# Side-chain replacements in a minibinder against a staphylococcal pathogenicity island protein

The binder covers a largely helical surface of a *Staphylococcus* pathogenicity island protein. Aliphatic and aromatic side chains run along the middle of this surface, with polar residues beside them and a short loop at one end.

Target sequence: MSLLESAKESVKETARKDAEFIKLECLKHEMKSDVISMISKEKQSLKQYNDDFENLIQAIFELKGTLIFGFEGKTADAMVETMGKYHSKVVEDQKAIESCIRSCKTYDGWL

Starting minibinder, 77 residues: MSAEEKAKEALSDFADRIEERVDNPDASKFQILLELNFIDIMAEVQIDQSELSEEFKEELREIKERVEELRERAERR

Predicted structure:
Amino acid sequence: MSLLESAKESVKETARKDAEFIKLECLKHEMKSDVISMISKEKQSLKQYNDDFENLIQAIFELKGTLIFGFEGKTADAMVETMGKYHSKVVEDQKAIESCIRSCKTYDGWL
Amino acid sequence: MSAEEKAKEALSDFADRIEERVDNPDASKFQILLELNFIDIMAEVQIDQSELSEEFKEELREIKERVEELRERAERR
Repeated sequence: MSLLESAKESVKETARKDAEFIKLECLKHEMKSDVISMISKEKQSLKQYNDDFENLIQAIFELKGTLIFGFEGKTADAMVETMGKYHSKVVEDQKAIESCIRSCKTYDGWL
Repeated sequence: MSAEEKAKEALSDFADRIEERVDNPDASKFQILLELNFIDIMAEVQIDQSELSEEFKEELREIKERVEELRERAERR
């Protein structure tokens, strides 16, 4: 019967559209998960840089007394100032990295 | 031991500790480069001081050359 066959084709087309919709939603979810995983790996890498900066600061502190011991006046002042400037630059870079880490949370929310 | 001799020894010993790690893929490349930059900066500030001996400054220039060699090795990793 022509009308019955036409109704059967309409049901098949609806089922096909539903299957395509479900596949597309699964694909979007997988892409979101993959992007979130990449962002998480980048955040972990940035946190490792901060640990490396902390280790450097500790090394500077450990060497300070030995490096400047026995120097006087302008020489001692120049070495302390140079160490202080380098330490300040490390702290600035730590702050910049922490800001990048906060920005990664924004990307998580967009996907 | 003089201040100059102690400072040279401290920087050389620090460079020795870096060299022990420089070829190790498990050691942080970034931390090594930061430490090398510190040695270089501390050598340079002392070279700039007019009251220090030229013999000492030449030893510090040798340490700076060693720092550059270690940097190249670390960057090749």

The binder's second helix lies along the site, from Phe30 near target Tyr49 to Val45 near target Ala78, while its first helix reaches target Leu63, Leu67 and Phe71. All structures here are computed models, and each effect on binding is predicted by scoring them rather than measured.

## Phe30Leu and Asn37Glu

Together, Phe30Leu and Asn37Glu give a predicted loss against the starting design. Binder Phe30 rests against target Tyr49, Asp52 and Phe53, whereas binder Asn37 only grazes target Tyr86. The mutant cannot be placed reliably on the target, so its contacts cannot show whether the missing ring or the added charge matters more.

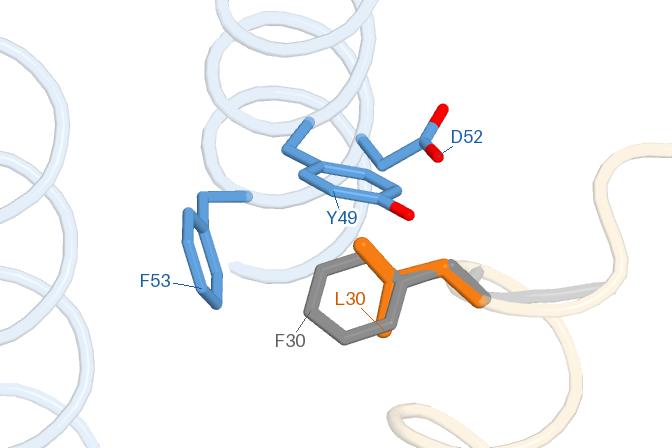
Phe30Leu overlaid on the earlier pose, with the old side chain gray, the new one orange, and target Tyr49, Asp52 and Phe53 blue. These views use one predicted model apiece and draw its polar contacts as dashes; the text counts only contacts that most of the models share.

## Phe14Leu, Phe30Met and Gln31Leu

The mutant with Phe14Leu, Phe30Met and Gln31Leu scores about level with the starting design, which is retained. Binder Leu14 keeps target Leu63 but loses Ala59, and binder Met30 keeps target Tyr49 and Phe53 but loses Asp52. Binder Leu31 trades a hydrogen bond to target Asn55 for contact with Leu56. These positions appear to accept alternative nonpolar side chains.

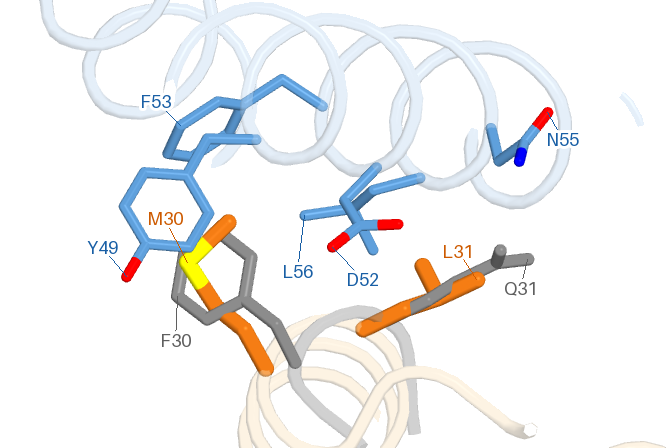
Phe30Met and Gln31Leu beside target Tyr49, Asp52, Phe53, Asn55 and Leu56.

## Phe14Arg, Leu34Arg and Phe38Asp

With Phe14Arg, Leu34Arg and Phe38Asp, computed binding goes down sharply. The original side chains cover the target's hydrophobic middle, including Leu56, Ile60, Leu63 and Met83. No dependable complex emerges for the mutant, plausibly because burying charges here strips them of water without providing suitable partners.

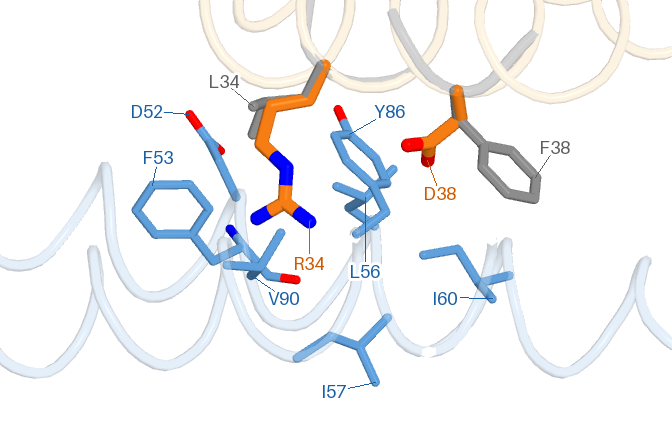
Leu34Arg and Phe38Asp overlaid on the earlier pose, near target Phe53, Leu56, Ile60 and Tyr86.

## Leu34Trp

Leu34Trp alone brings a predicted gain, making this the best design so far. Like leucine, tryptophan at this second-helix position contacts target Phe53 and Leu56 and makes a backbone hydrogen bond to Tyr86. It also lies against target Tyr86, Lys89, Val90 and Asp93. The broad indole ring probably covers enough extra surface to outweigh the lost hydrogen bond between binder Gln31 and target Asn55.

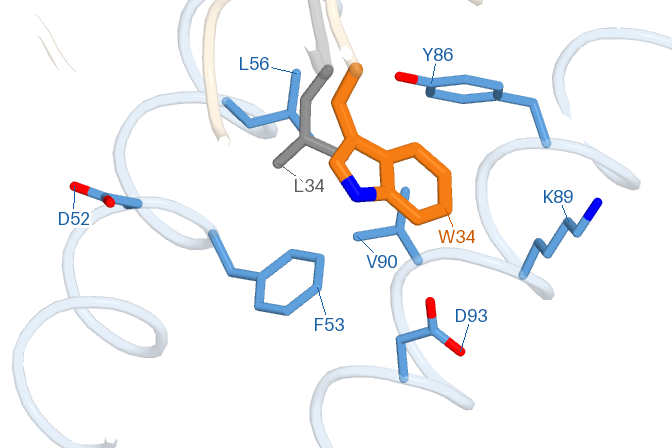
Leu34Trp among target Phe53, Leu56, Tyr86, Lys89, Val90 and Asp93.

## Met42Leu and Leu52Trp

Adding Met42Leu and Leu52Trp is predicted to diminish binding greatly. Binder Leu42 retains target Met79, Thr82 and Met83 but lacks methionine's reach to target Leu67, which also loses contact with binder Leu11. In the binder's loop, Trp52 meets target Phe71 and Thr75, just as leucine does. Uncovering target Leu67 may contribute, although the bulk of tryptophan could also be responsible.

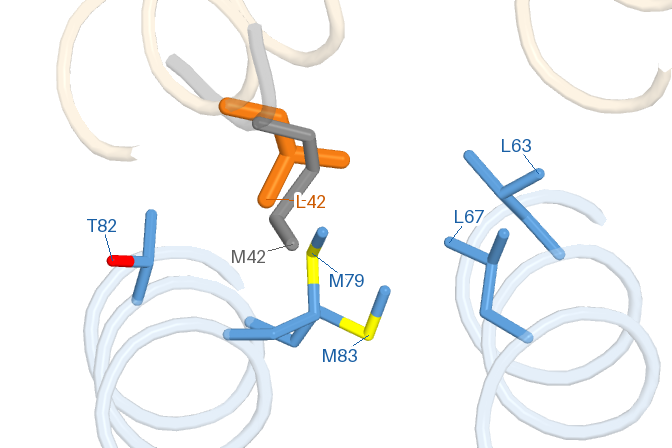
Met42Leu with target Leu63, Leu67, Met79, Thr82 and Met83.

## Asn37Met and Phe38Leu

The pairing of Asn37Met and Phe38Leu scores far below the best design so far. Binder Asn37 is peripheral, but binder Phe38 spans target Ile60, Leu63, Met83 and Tyr86. Leucine may underfill that central space, though the mutant yields no trustworthy arrangement in which to check this.

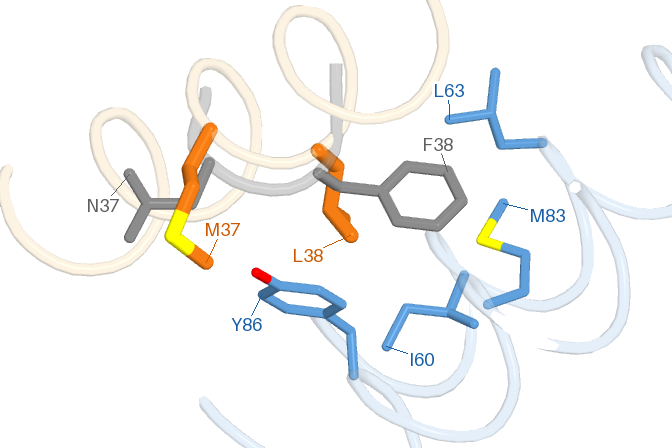
Phe38Leu and Asn37Met near target Ile60, Leu63, Met83 and Tyr86.

## Ala7Ser and Phe30Val

Computed binding goes up with Ala7Ser and Phe30Val, and both are carried forward alongside Trp34. Binder Ser7, in the first helix, touches target Phe71 as alanine does. Binder Val30 keeps target Tyr49 and Phe53 while withdrawing from Asp52, against which binder Ser28 now rests. Binder Phe38 also gains target Leu67. The helices may sit slightly better, but neither replacement can be credited alone.

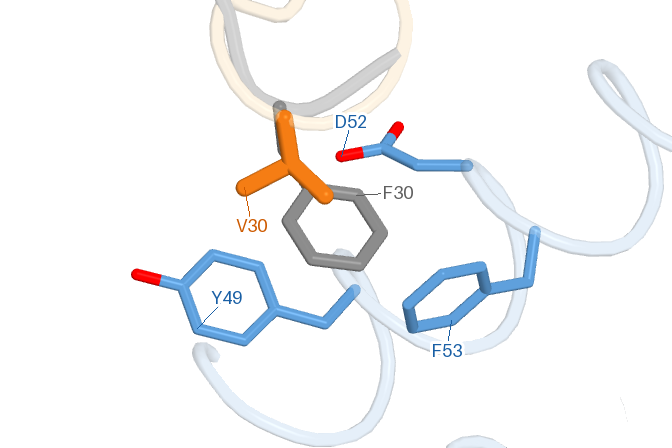
Phe30Val beside target Tyr49, Asp52 and Phe53.

## Trp34Gly and Ile41Leu

Trp34Gly with Ile41Leu leaves computed binding essentially unchanged, and neither is adopted. Glycine gives up all the indole's packing, keeping only the backbone hydrogen bond to target Tyr86. Binder Leu41 loses target Thr82 but stays on Tyr86, which binder Asn37 now meets more fully. These contacts do not readily explain why removing so large a side chain costs so little.

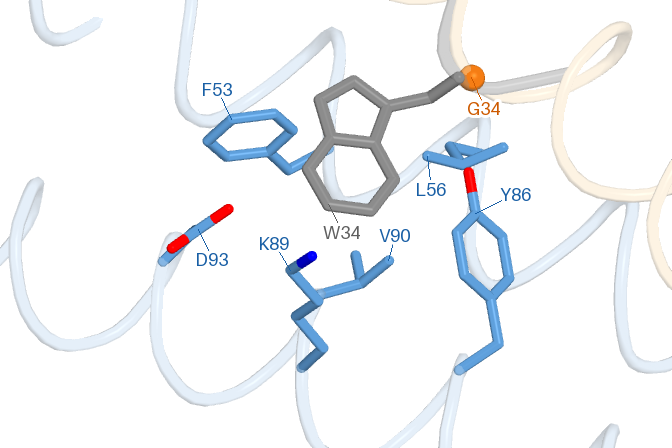
Trp34Gly with target Phe53, Leu56, Tyr86, Lys89, Val90 and Asp93.

## Gln31Leu

On its own, Gln31Leu makes no appreciable predicted difference, so glutamine stays. The side chain shifts from target Asn55 and Leu56 to Asp52 and Leu56, while contacts elsewhere lapse, including that of binder Phe38 with target Leu63. Extra hydrophobicity seems to offer little at this partly polar edge.

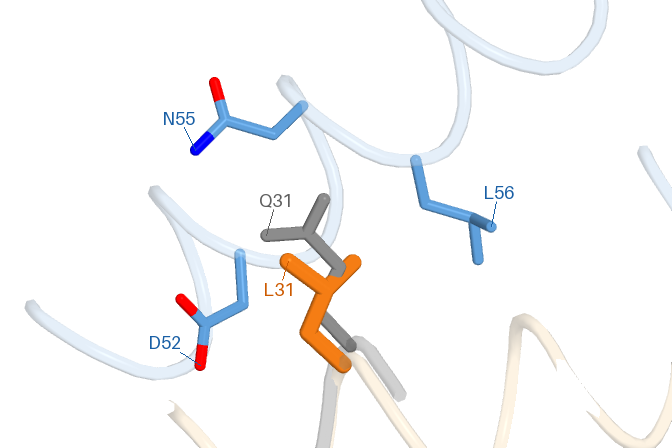
Gln31Leu next to target Asp52, Asn55 and Leu56.

## Ser7Leu, Ala10Tyr and Leu52Gln

A large predicted loss follows Ser7Leu, Ala10Tyr and Leu52Gln. Beforehand, binder Ser7 and Leu52 both touch target Phe71, and binder Ala10 faces target Thr66. The mutant's placement is uncertain. Larger residues may crowd the first helix away from the target, while glutamine makes a less hydrophobic partner for the aromatic ring.

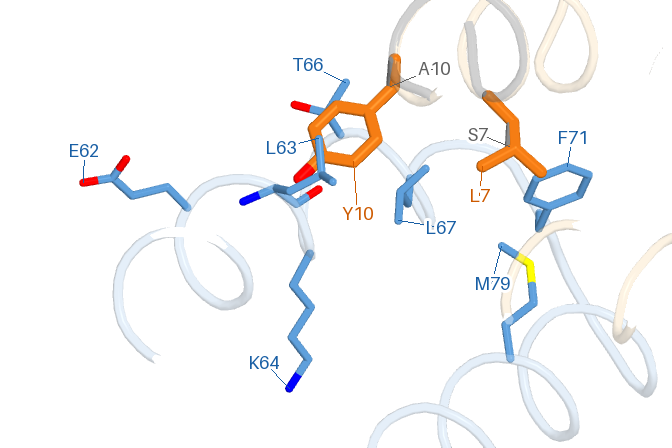
Ala10Tyr and Ser7Leu overlaid on the earlier pose, near target Leu63, Thr66, Leu67 and Phe71.

## Ala3Val, Ala10Arg and Ile41Val

Combining Ala3Val, Ala10Arg and Ile41Val sends computed binding far down. Binder Val3 still contacts target Gly70 and Phe71, and binder Arg10 still contacts target Thr66. Where binder Ile41 lies against target Thr82 and Tyr86, however, the shorter valine only brushes Thr82. Looser packing there and added bulk on the first helix are both possible causes, and a new hydrogen bond from binder Glu51 to the backbone of target Thr75 does not compensate.

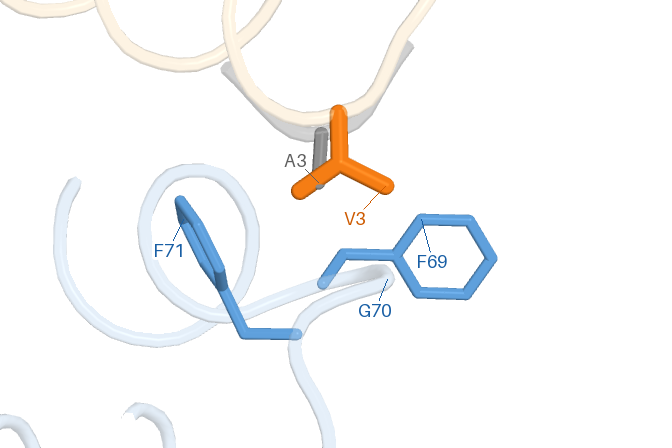
Ala3Val beside target Phe69, Gly70 and Phe71.

## Ser7Thr, Val45Asn and Leu52Gln

The mutant carrying Ser7Thr, Val45Asn and Leu52Gln scores far below the best design so far. Binder Val45 ordinarily sits against target Ala78, Met79 and Thr82, while binder positions 7 and 52 share target Phe71. Polar amides probably suit these largely nonpolar contacts poorly, although no reliable model of the bound mutant supports a closer reading.

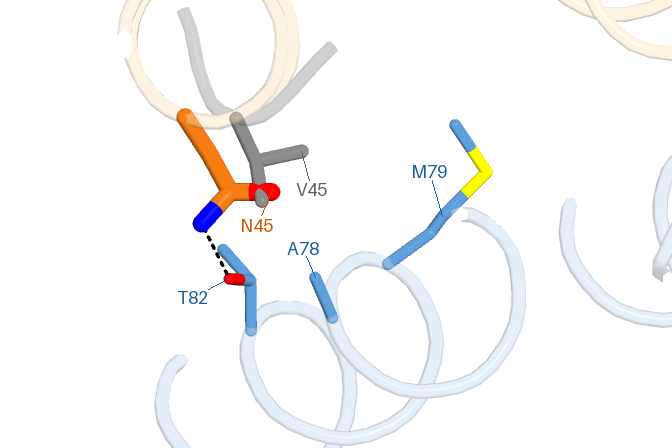
Val45Asn with target Ala78, Met79 and Thr82.

## Trp34Val

The single replacement Trp34Val is predicted to diminish binding severely. Valine keeps target Leu56 and Tyr86, including the backbone hydrogen bond, but loses Phe53, Lys89, Val90 and Asp93. Binder Ile41 also leaves target Thr82. Size alone is an inadequate explanation, since glycine is tolerated alongside Ile41Leu. Valine's branching close to the backbone may fit this helical site poorly, or Leu41 may compensate in the glycine mutant.

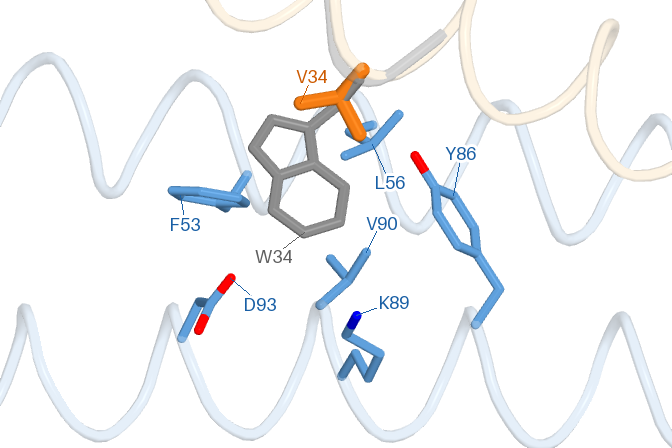
Trp34Val among target Phe53, Leu56, Tyr86, Lys89, Val90 and Asp93.

## Ser7Met, Trp34Phe and Gln49Tyr

Ser7Met, Trp34Phe and Gln49Tyr together produce a large predicted loss. They enlarge the binder side chains facing target Phe71 and Thr75, at positions 7 and 49 respectively, and shrink the ring facing target Tyr86 and Val90. With the bound geometry unresolved, crowding near the target's loop is only a possibility, and phenylalanine cannot be judged separately.

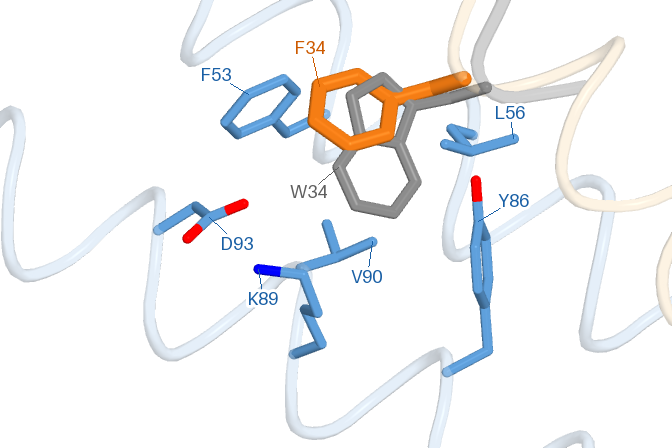
Trp34Phe near target Phe53, Leu56, Tyr86, Lys89, Val90 and Asp93.

## Phe38Trp

Computed binding holds steady with Phe38Trp, which is not carried forward. Tryptophan preserves the contacts with target Ile60, Leu63, Leu67 and Tyr86 but loses Met83. The hydrophobic centre apparently accommodates a larger aromatic ring without benefiting from it.

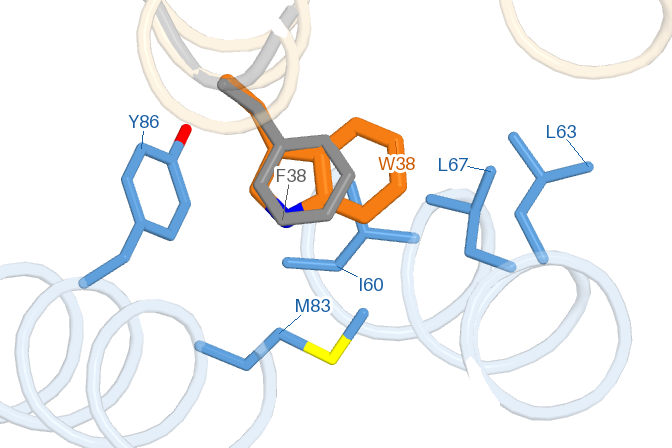
Phe38Trp among target Ile60, Leu63, Leu67, Met83 and Tyr86.

## Lys6Val, Val30Leu and Gln46Met

Lys6Val, Val30Leu and Gln46Met are jointly predicted to boost binding, and this mutant becomes the best design so far. Binder Val6 gives up lysine's contact with target Phe69 and merely skims Thr66. Binder Leu30 keeps target Tyr49 but loses Phe53, and binder Phe38 gains target Lys64. Binder Met46 meets target Phe71 and Met79, as glutamine does. Its nonpolar side chain may suit those partners better, but its contribution is not isolated.

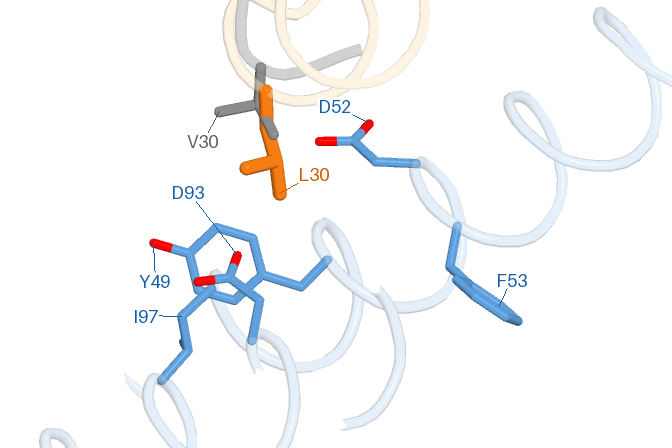
Val30Leu with target Tyr49, Asp52, Phe53, Asp93 and Ile97.

## Trp34Tyr and Val45Lys

With Trp34Tyr and Val45Lys, the mutant scores on a par with the best design so far and is set aside. Binder Tyr34 loses packing against target Tyr86 and Lys89, but gains target Phe53 and a hydrogen bond to Asp93. Binder Lys45 keeps target Ala78 and Thr82, perhaps through its aliphatic stem, while losing Met79. The gains and losses may roughly cancel.

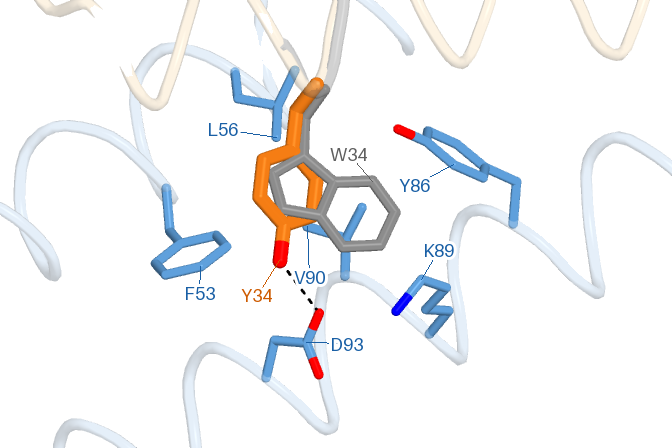
Trp34Tyr beside target Phe53, Leu56, Tyr86, Lys89, Val90 and Asp93.

## Val45Arg and Leu52Lys

Computed binding drops steeply with Val45Arg and Leu52Lys. Binder Val45 covers target Ala78, Met79 and Thr82, and binder Leu52 covers target Phe71 and Thr75, but the charged mutant has no well-defined placement. Since lysine at position 45 is tolerated alongside Trp34Tyr, the charge at position 52 or arginine's bulk is a likelier cause than charge at position 45 alone.

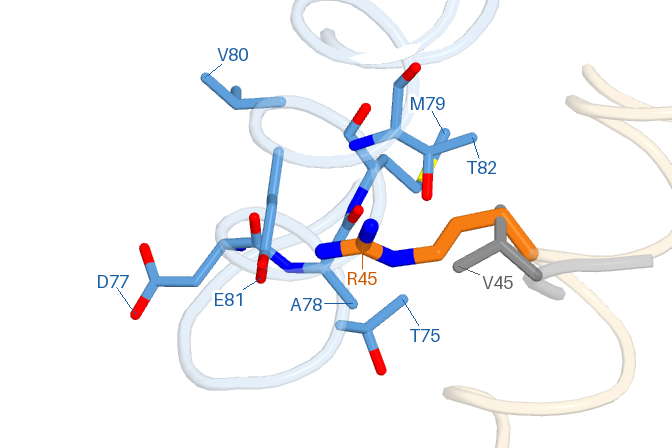
Val45Arg overlaid on the earlier pose, near target Thr75, Ala78, Met79 and Thr82.

## Lys6Val, Ala7Ser, Phe30Leu, Leu34Trp and Gln46Met combined

The best design overall carries Lys6Val, Ala7Ser, Phe30Leu, Leu34Trp and Gln46Met. It scores far above the starting design, and its interface is predicted with confidence.

Final sequence: MSAEEVSKEALSDFADRIEERVDNPDASKLQILWELNFIDIMAEVMIDQSELSEEFKEELREIKERVEELRERAERR

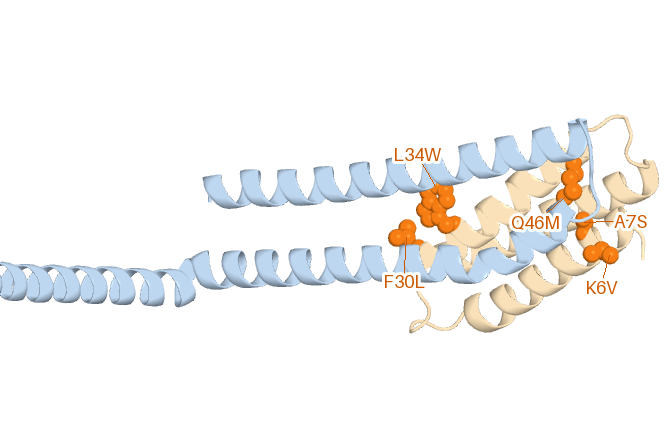
The whole final complex, with the target pale blue, the binder pale orange, and side chains that differ from the start as orange spheres.

Against this target, the predictions favor a continuous nonpolar binder face built around an aromatic residue at position 38, either phenylalanine or tryptophan, over target Ile60, Leu63, Leu67 and Tyr86. Binder Leu11, Phe14, Ile41 and Met42 surround it. At binder position 34, tryptophan reaches toward target Lys89 and Val90 and gives the only predicted gain traceable to one replacement. Tyrosine and glycine are tolerated there in combination with other changes, whereas valine is strongly disfavored.

Near target Phe71 and Met79, the favored design pairs nonpolar binder residues Val45, Met46 and Leu52 with small ones at positions 3, 7 and 10. At the opposite end, binder position 30 accepts several hydrophobic side chains, and position 31 takes glutamine or leucine. The predictions argue against charges in the hydrophobic middle, a smaller residue at position 38, bulk at the small first-helix positions, and polar or bulky substitutes for binder Leu52, although each of these cautions rests on mutants with several replacements.